# A minibinder for the DNA-binding HTH domain-containing protein from Hoeflea

Target sequence: MADKRSDAKDGATGARKAASDQLGDARKALPGLVRDSGLFDLDYDPSELARMNQIFEHLPDQTVFDLSARLRSVIAEKEPDFVAFSEVFGISPAERKLLESLVEGLTVVAHAERAGISVNTARTHMRRLLEKTGSGGQLDLIRKVHATA

Starting binder: MSRKTRALLDFLEEVIVSLIANALKNPEEFDEVKEEVESLLEFIERRFPGEFAEFYKELLKRVEALKKAQ

A model of the two together, with the target as the first chain:
Amino acid sequence: MADKRSDAKDGATGARKAASDQLGDARKALPGLVRDSGLFDLDYDPSELARMNQIFEHLPDQTVFDLSARLRSVIAEKEPDFVAFSEVFGISPAERKLLESLVEGLTVVAHAERAGISVNTARTHMRRLLEKTGSGGQLDLIRKVHATA
Amino acid sequence: MSRKTRALLDFLEEVIVSLIANALKNPEEFDEVKEEVESLLEFIERRFPGEFAEFYKELLKRVEALKKAQ
């Protein structure tokens, strides 16, 4: 069964030329991948992103290729749709922040510390999350939110 | 820490390591690379305190000292 999507079995010269094209393609693609990955959206304004792209000019081509592959992996990764989940179950912004922390693997206590709230407040958010989603516990809650991925 | 934040930090660390390594190979570019690394480390320290920024600040000082000693 032949897969015709790629022309396989090129000679060594053809393979080396395709690899060289991939390095150049990665450099051209990197700024768009930075924007599309969403990694920088909350932390960088446009001038900071422009400076980041200028920094890339100092990187070896292989590093640029590896960074591009990293960002493609981030883009391809399915994440839970926290917004849709929150709309379905009526989850507040504060409760959503706790839910996001739990999906990361943080405890309720660690979330409280990171968010700058009391542990009792974070526990209240957890109780409301479980009630609103009809979840029997944290594992059930996490399973439900991952279904939106 | 979020998966997104960890991914951002891993990306930035790879950039920083590669910049420093390149500066060691190409000393004539060192001052420009130093400014760019310092800019990234300042951002990381401000936004993500307690991450790897202090380690690379010290590494960069050592690299600079070696350059000046020739």

All structures here, and all judgments of whether a replacement helps or harms binding, are computed rather than measured.

## 1. K4Q/E36S

The starting binder is the first reference. Its K4, in helix 1, rests on target L39, and its E36, in helix 2, on target I55 and H58. Per the model, K4Q/E36S probably lowers affinity, so the reference stands.

The binder shifts, bringing Q4 against target S73, V74 and E77. The short S36 keeps target I55 but misses H58, and binder F11 leaves target F56 and L71. This lost packing may explain the decline.

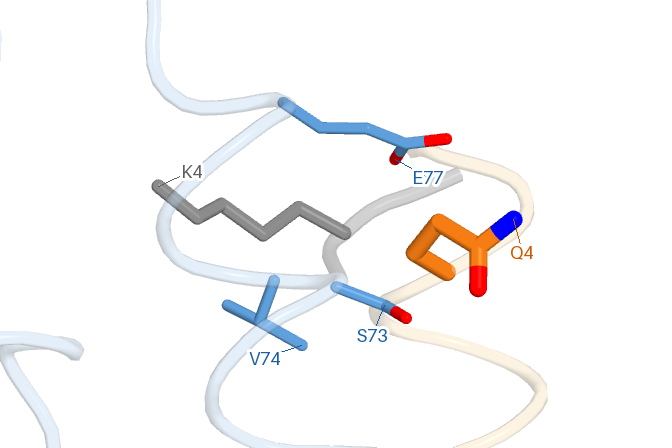
K4Q near target S73, V74 and E77, with the old binder laid onto the new pose, the old side chain gray, the new one orange and target residues blue. Only one of the repeated predictions is pictured each time, with dashes for its possible hydrogen bonds; the description keeps to bonds found in a majority of the models.

## 2. I20V/N22Q

In helix 1, I20 has no steady target contact, while N22 hydrogen-bonds to the backbone of target H58. The I20V/N22Q variant is predicted to bind more tightly and becomes the reference.

V20 also makes no steady contact, and the longer Q22 keeps the hydrogen bond. Binder K4 and R47 gain hydrogen bonds to the target backbone at S37 and G38, respectively, but the local contacts do not explain the improvement.

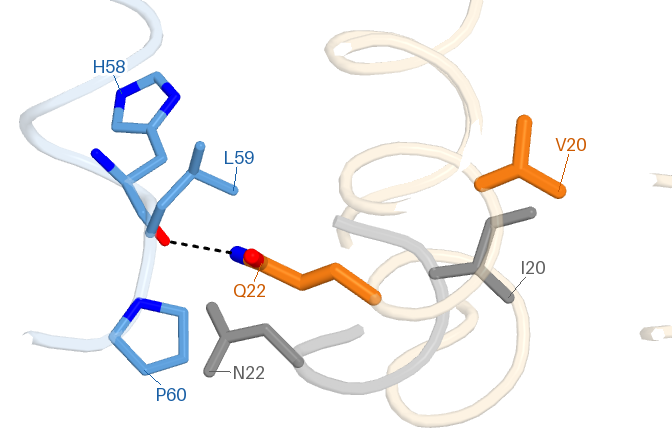
N22Q and I20V, with target H58, L59 and P60.

## 3. E14N/L40H

E14, in helix 1, forms a salt bridge with target R70, and L40, in helix 2, lies against target I55. E14N/L40H makes predicted binding much weaker and is discarded.

The model finds no reliable placement for the binder, so new contacts cannot be read. Putting a polar ring against a hydrophobic isoleucine is a plausible cost, though the charge at position 14 is lost too.

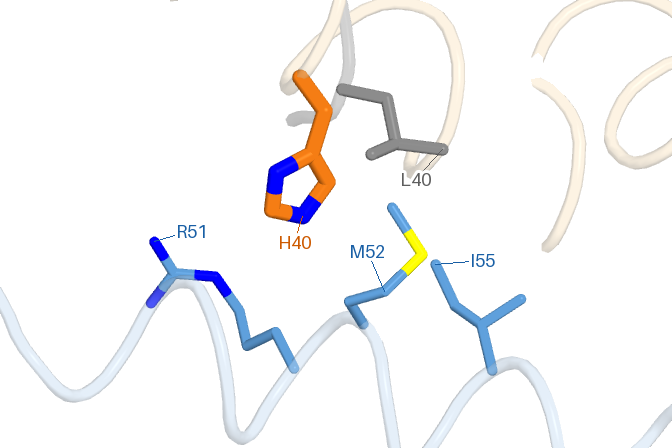
L40H laid onto the earlier design's pose, with target R51, M52 and I55.

## 4. K4H/F11Y/R46S

Binder K4 touches target S37, V74 and E79, and F11 nestles among target L39, F56, L67 and L71. R46, in helix 2, meets target Y44 and pairs with E48. The model suggests that K4H/F11Y/R46S sharply lowers affinity, and the reference stays.

Again no dependable pose emerges. Tyrosine's hydroxyl may be unwelcome in such a hydrophobic pocket, but the replacements cannot be judged separately.

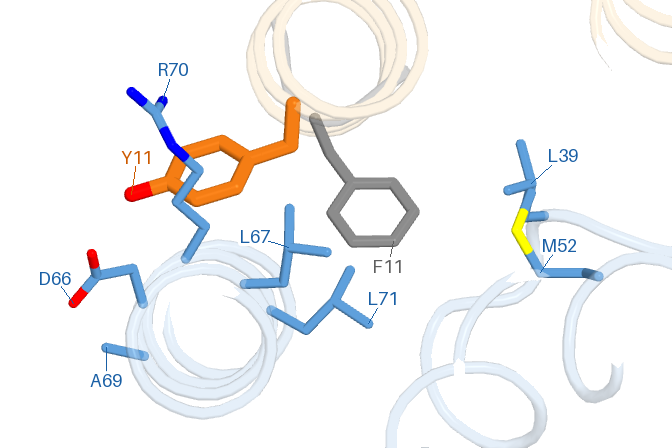
F11Y laid onto the earlier design's pose, with target L39, L67, R70, L71 and their neighbors.

## 5. F11Y/F43M

F11 occupies that same pocket, while F43, in helix 2, contacts target L39, F40 and E48. The F11Y/F43M variant is expected to bind less tightly and is set aside.

The pose shifts, and Y11 lies along target T63, D66, L67 and R70, away from F56 and L71. This move toward polar neighbors fits a hydroxyl that resists burial. M43 touches target F40, E48 and M52, but lacks the ring's broad face.

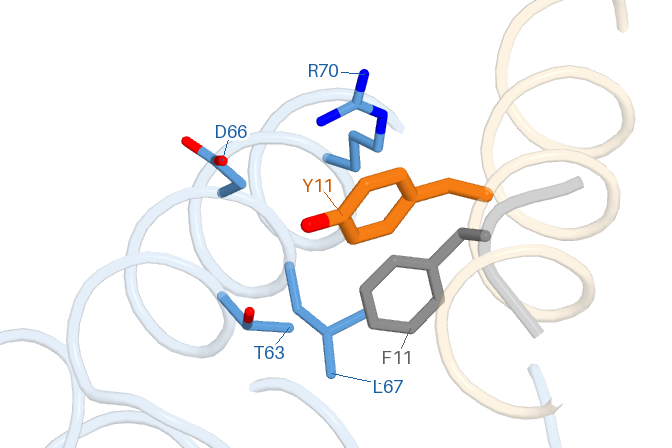
F11Y with target T63, D66, L67 and R70, the old binder laid onto the new pose.

## 6. E14R/V15I

E14 pairs with target R70, and its helix neighbor V15 touches target L67. E14R/V15I makes computed binding far weaker and is not kept.

I15 reaches target L59 as well as L67, but R14 places a positive charge beside target R70. Repulsion in place of attraction is the likeliest cost, although the bulkier isoleucine may contribute.

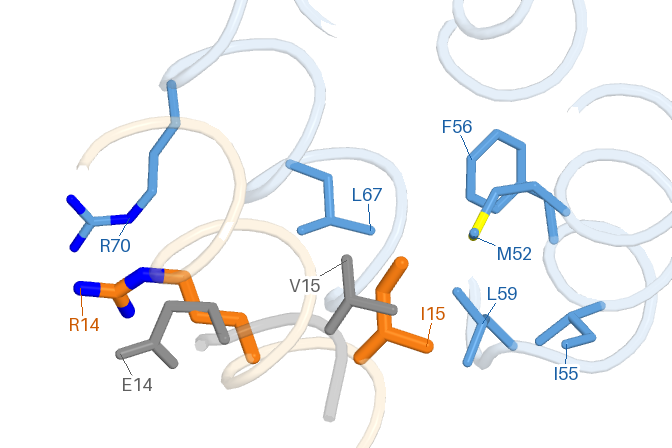
V15I and E14R, with target F56, L59, L67 and R70 among the residues drawn.

## 7. S2Y/L8I

S2, in the binder's opening loop, hydrogen-bonds to target E79, and L8, in helix 1, sits against target L39 and V74. According to the model, S2Y/L8I probably reduces affinity, leaving the reference unchanged.

Y2 finds no steady partner, while I8 contacts target L39 and F40. The lost hydrogen bond may matter, as may isoleucine's branching close to the helix backbone.

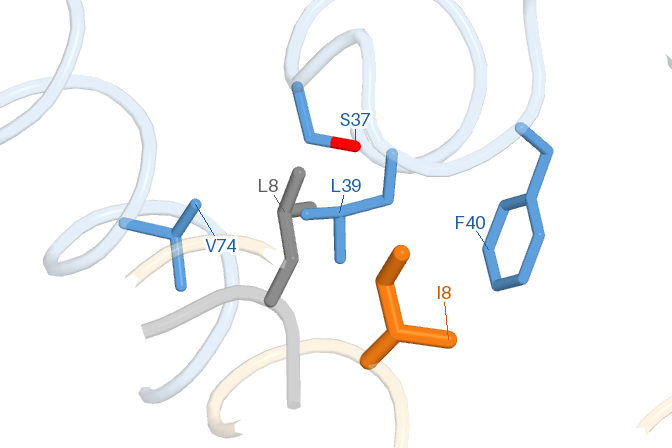
L8I with target S37, L39, F40 and V74.

## 8. L12M/L40T

Binder L12, in helix 1, touches target L39, and binder L40 covers target I55. The L12M/L40T variant is predicted to bind much less tightly and is dropped.

M12 lies against target F40 and M52, whereas the smaller, more polar T40 only grazes I55. As with histidine earlier, the result suggests that position 40 needs a substantial hydrophobic side chain, though neither replacement appears alone.

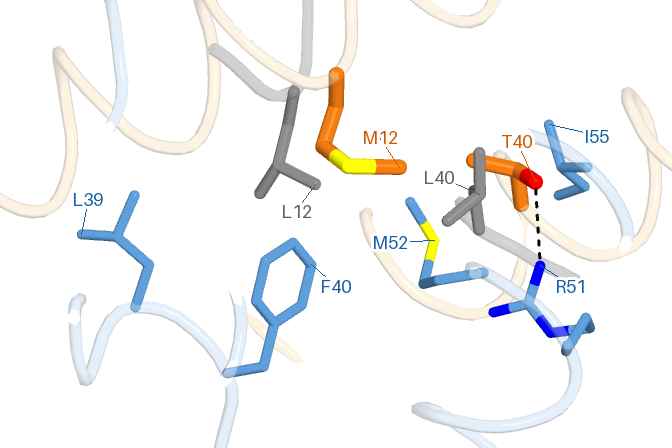
L12M and L40T, with target L39, F40, R51, M52 and I55.

## 9. Q22L/E32A

Q22 hydrogen-bonds to the backbone of target H58, and E32, in helix 2, also bonds to that histidine. Q22L/E32A leaves predicted binding about the same, so the reference is retained.

L22 leans on target H58, and A32 scarcely reaches it. Both hydrogen bonds seem dispensable, perhaps because water satisfies these groups about as well, or because the leucine's packing compensates.

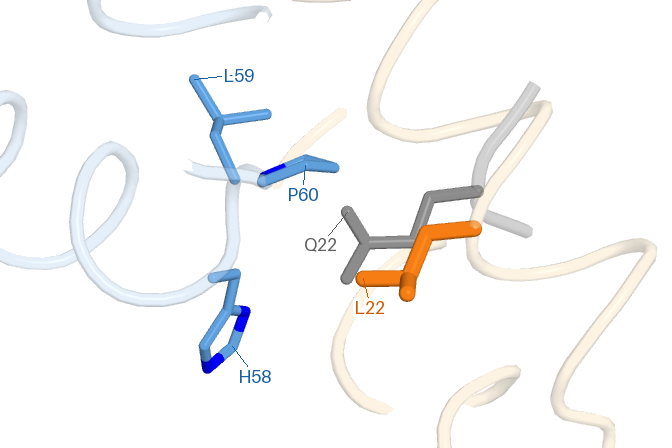
Q22L with target H58, L59 and P60.

## 10. R47H/A53E

R47, at the end of helix 2, hydrogen-bonds to the backbone of target G38 and L39. A53, in helix 3, has no steady target contact. Per the model, R47H/A53E probably boosts affinity, and this variant becomes the reference.

H47 rests against target Y44 and E48 and hydrogen-bonds to E48. A ring that both packs and donates a hydrogen bond seems well suited to an aromatic residue beside an acid. E53 makes no steady contact, but an indirect contribution remains possible.

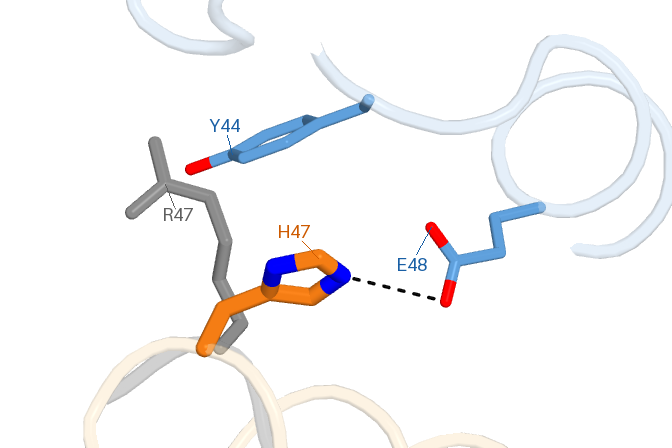
R47H with target Y44 and E48, the old binder laid onto the new pose.

## 11. L8A/E35S/E42S

L8 now lies on target L39 and F40. In helix 2, E35 only brushes target R51, and E42 has no steady partner. The L8A/E35S/E42S variant is expected to bind more tightly and takes over as the reference.

A8 keeps both of leucine's contacts, S35 hydrogen-bonds to target R51, and S42 remains without a partner. Binder S39 also bonds to target R51, while binder F11 and F48 gain target V34 and F40, respectively. The small alanine may let the surfaces settle together, but the serines could equally be responsible.

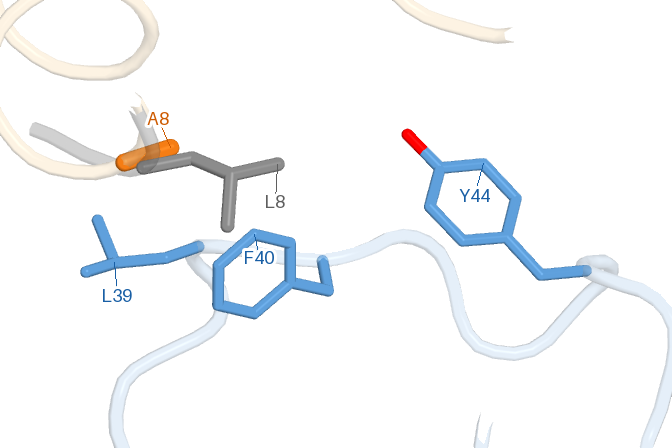
L8A with target L39, F40 and Y44.

## 12. F11L/R46K/H47D

Binder F11 is surrounded by target V34, F40, F56, L67 and L71. Binder R46 forms a salt bridge with target E48, and H47 contacts target Y44 and E48. F11L/R46K/H47D makes modelled binding far weaker and is rejected.

K46 preserves the salt bridge. L11 touches target L67, R70 and L71 but loses V34 and both phenylalanines, and D47 sets an acid beside target E48. An underfilled pocket and charge repulsion are both likely costs.

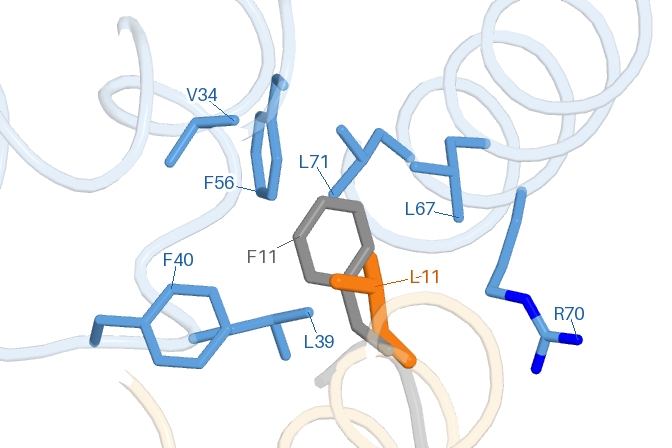
F11L with target V34, F40, F56, L67, L71 and nearby residues.

## 13. S18Y/H47F

S18, in helix 1, hydrogen-bonds to target T63, while H47 touches target Y44 and bonds to E48. The model indicates that S18Y/H47F greatly lowers affinity, so the reference holds.

Y18 still touches target T63, and F47 still touches target Y44 and E48, but neither forms a hydrogen bond. Packing alone apparently cannot replace the polar interaction at one or both sites.

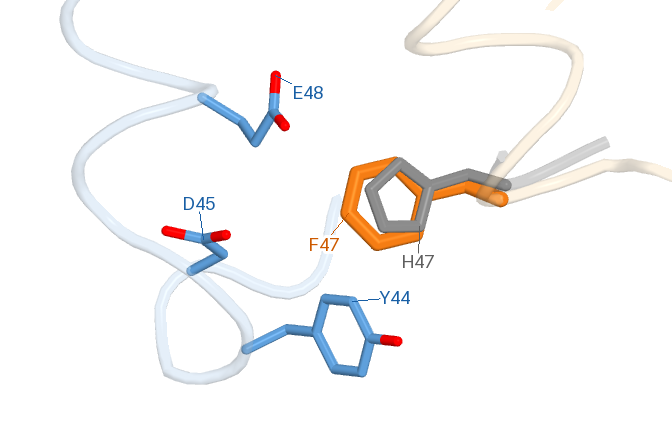
H47F with target Y44, D45 and E48.

## 14. L12W/F43L

Binder L12 meets target F40 and M52, and binder F43 spans target F40, Y44, E48 and M52. The L12W/F43L variant is predicted to bind far less tightly and is not carried forward.

W12 additionally reaches target F56, but L43 loses target F40, and binder H47 no longer packs against target E48. Tryptophan may crowd the shared hydrophobic patch, while leucine may cover too little of it.

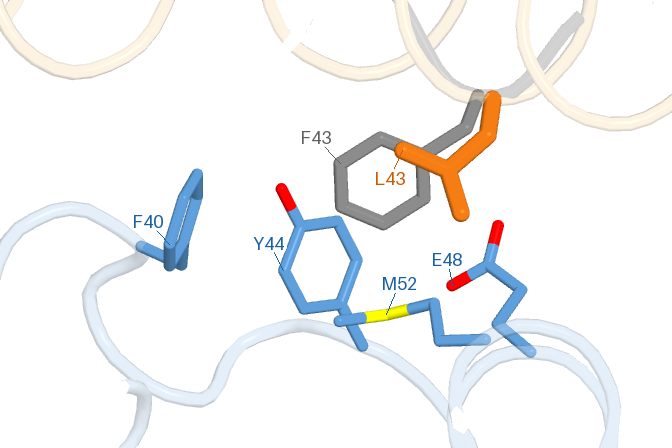
F43L with target F40, Y44, E48 and M52.

## 15. A8H/E14D

A8 sits against target L39 and F40, and E14 now barely reaches target L67 and R70. A8H/E14D makes predicted binding weaker, and the reference remains.

H8 adds contact with target L42 and a hydrogen bond to the L39 backbone, and D14 forms a salt bridge with target R70. However, binder A7, F11 and F48 lose target L39, V34 and F40, respectively. Histidine's bulk may disturb the surrounding fit more than the new bonds repay.

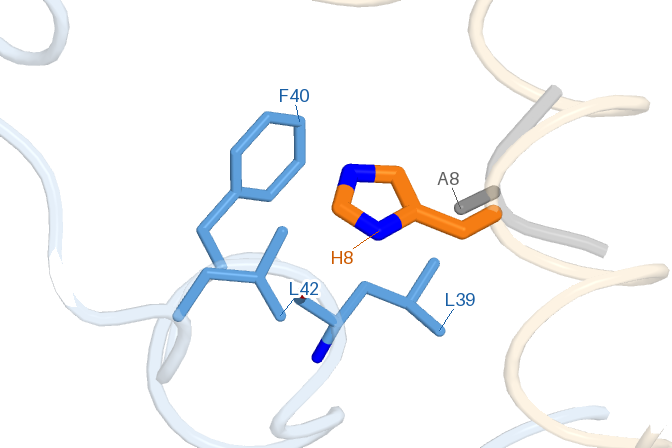
A8H with target L39, F40 and L42.

## 16. E14Q/E32D/R46E

Binder E14 grazes target L67 and R70, E32 rests on target H58, and R46 pairs with target E48. Per the model, E14Q/E32D/R46E probably leaves affinity much as it was, and the reference is kept.

Q14 touches target L67 and hydrogen-bonds to R70, D32 loses steady contact, and E46 faces the like charge of target E48. Either the salt bridge at position 46 matters little or gains around Q14 offset its loss. Position 14 apparently need not be acidic.

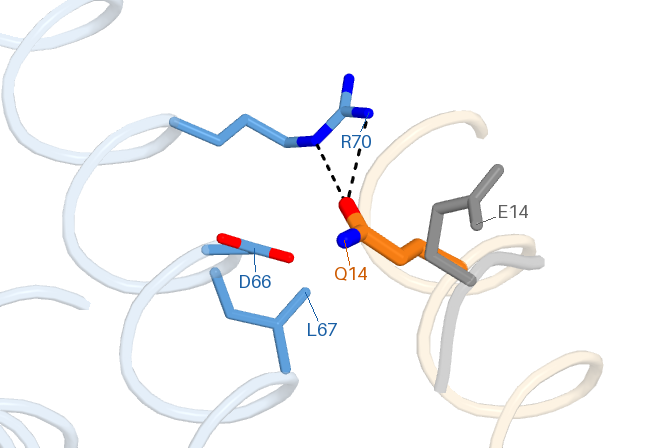
E14Q with target D66, L67 and R70.

## 17. K4Y/A8R

K4 hydrogen-bonds to the backbone of target G38 and touches L39, while A8 contacts target L39 and F40. The K4Y/A8R variant is expected to bind less tightly and is set aside.

The binder shifts. Y4 bonds to the backbone of target S37 and lies against V74, E77 and K78. R8 keeps only target L39, and binder F11 loses target V34 and F40. Bulk at either position may push helix 1 out of place.

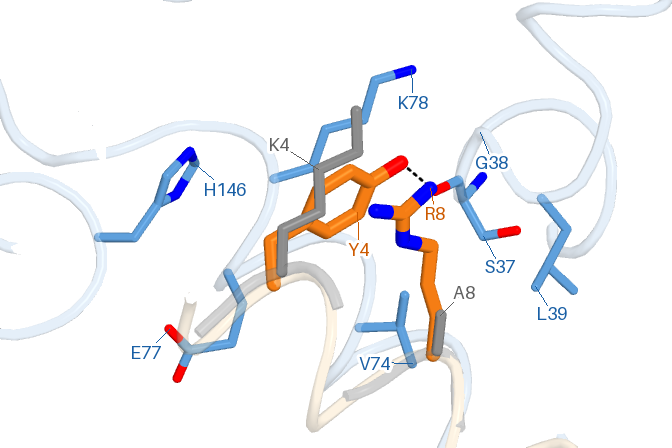
K4Y and A8R with target L39, V74, E77, K78 and other nearby residues, the old binder laid onto the new pose.

## 18. E36F/H47F

E36 lies on target I55 and hydrogen-bonds to H58, while H47 touches target Y44 and bonds to E48. E36F/H47F makes computed binding much weaker and is discarded.

F36 contacts target R51, I55 and H58 without a hydrogen bond, and F47 leaves target Y44 and E48 for L42. Both variants carrying H47F fare very poorly, which points to histidine's polar ring as valuable, although each includes another replacement.

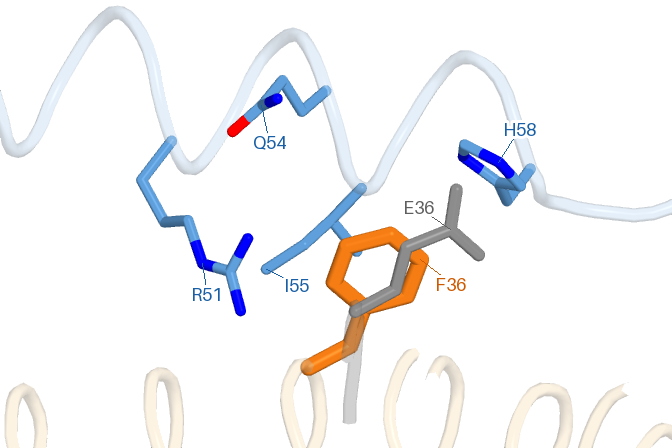
E36F with target R51, Q54, I55 and H58.

## What the target favors

The best design is variant 11, which carries L8A/I20V/N22Q/E35S/E42S/R47H/A53E. It has a confidently modelled interface and is predicted to bind far more tightly than the starting binder.

Final binder: MSRKTRAALDFLEEVIVSLVAQALKNPEEFDEVKSEVESLLSFIERHFPGEFEEFYKELLKRVEALKKAQ

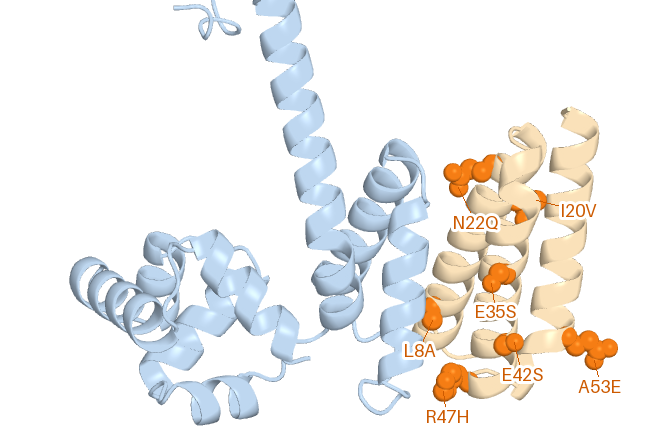
The whole final complex, with the target pale blue, the binder pale orange and side chains that differ from the start as orange spheres.

Because every variant combines replacements, preferences at single positions are inferences. The predictions favor a hydrophobic center, with binder F11 in the pocket of target V34, F40, F56, L67 and L71. Binder L12 and F43 cover target F40 and M52, while binder V15, L19 and L40 cover target I55 and L59. A small alanine at position 8 suits target L39 and F40.

Around this center, the predictions favor well-placed hydrogen bonds: binder H47 to target E48, S18 to target T63, S35 and S39 to target R51, E36 to target H58, and K4 to the backbone of target G38. Binder positions 22, 32 and 46 appear more tolerant, and position 14 accepts glutamate or glutamine.

The predictions disfavor tyrosine or leucine at position 11, polar residues at 40, added bulk at 8 or 12, and loss of the ring at 43. They also argue against arginine at 14, beside target R70, and against aspartate or phenylalanine at 47, beside target E48.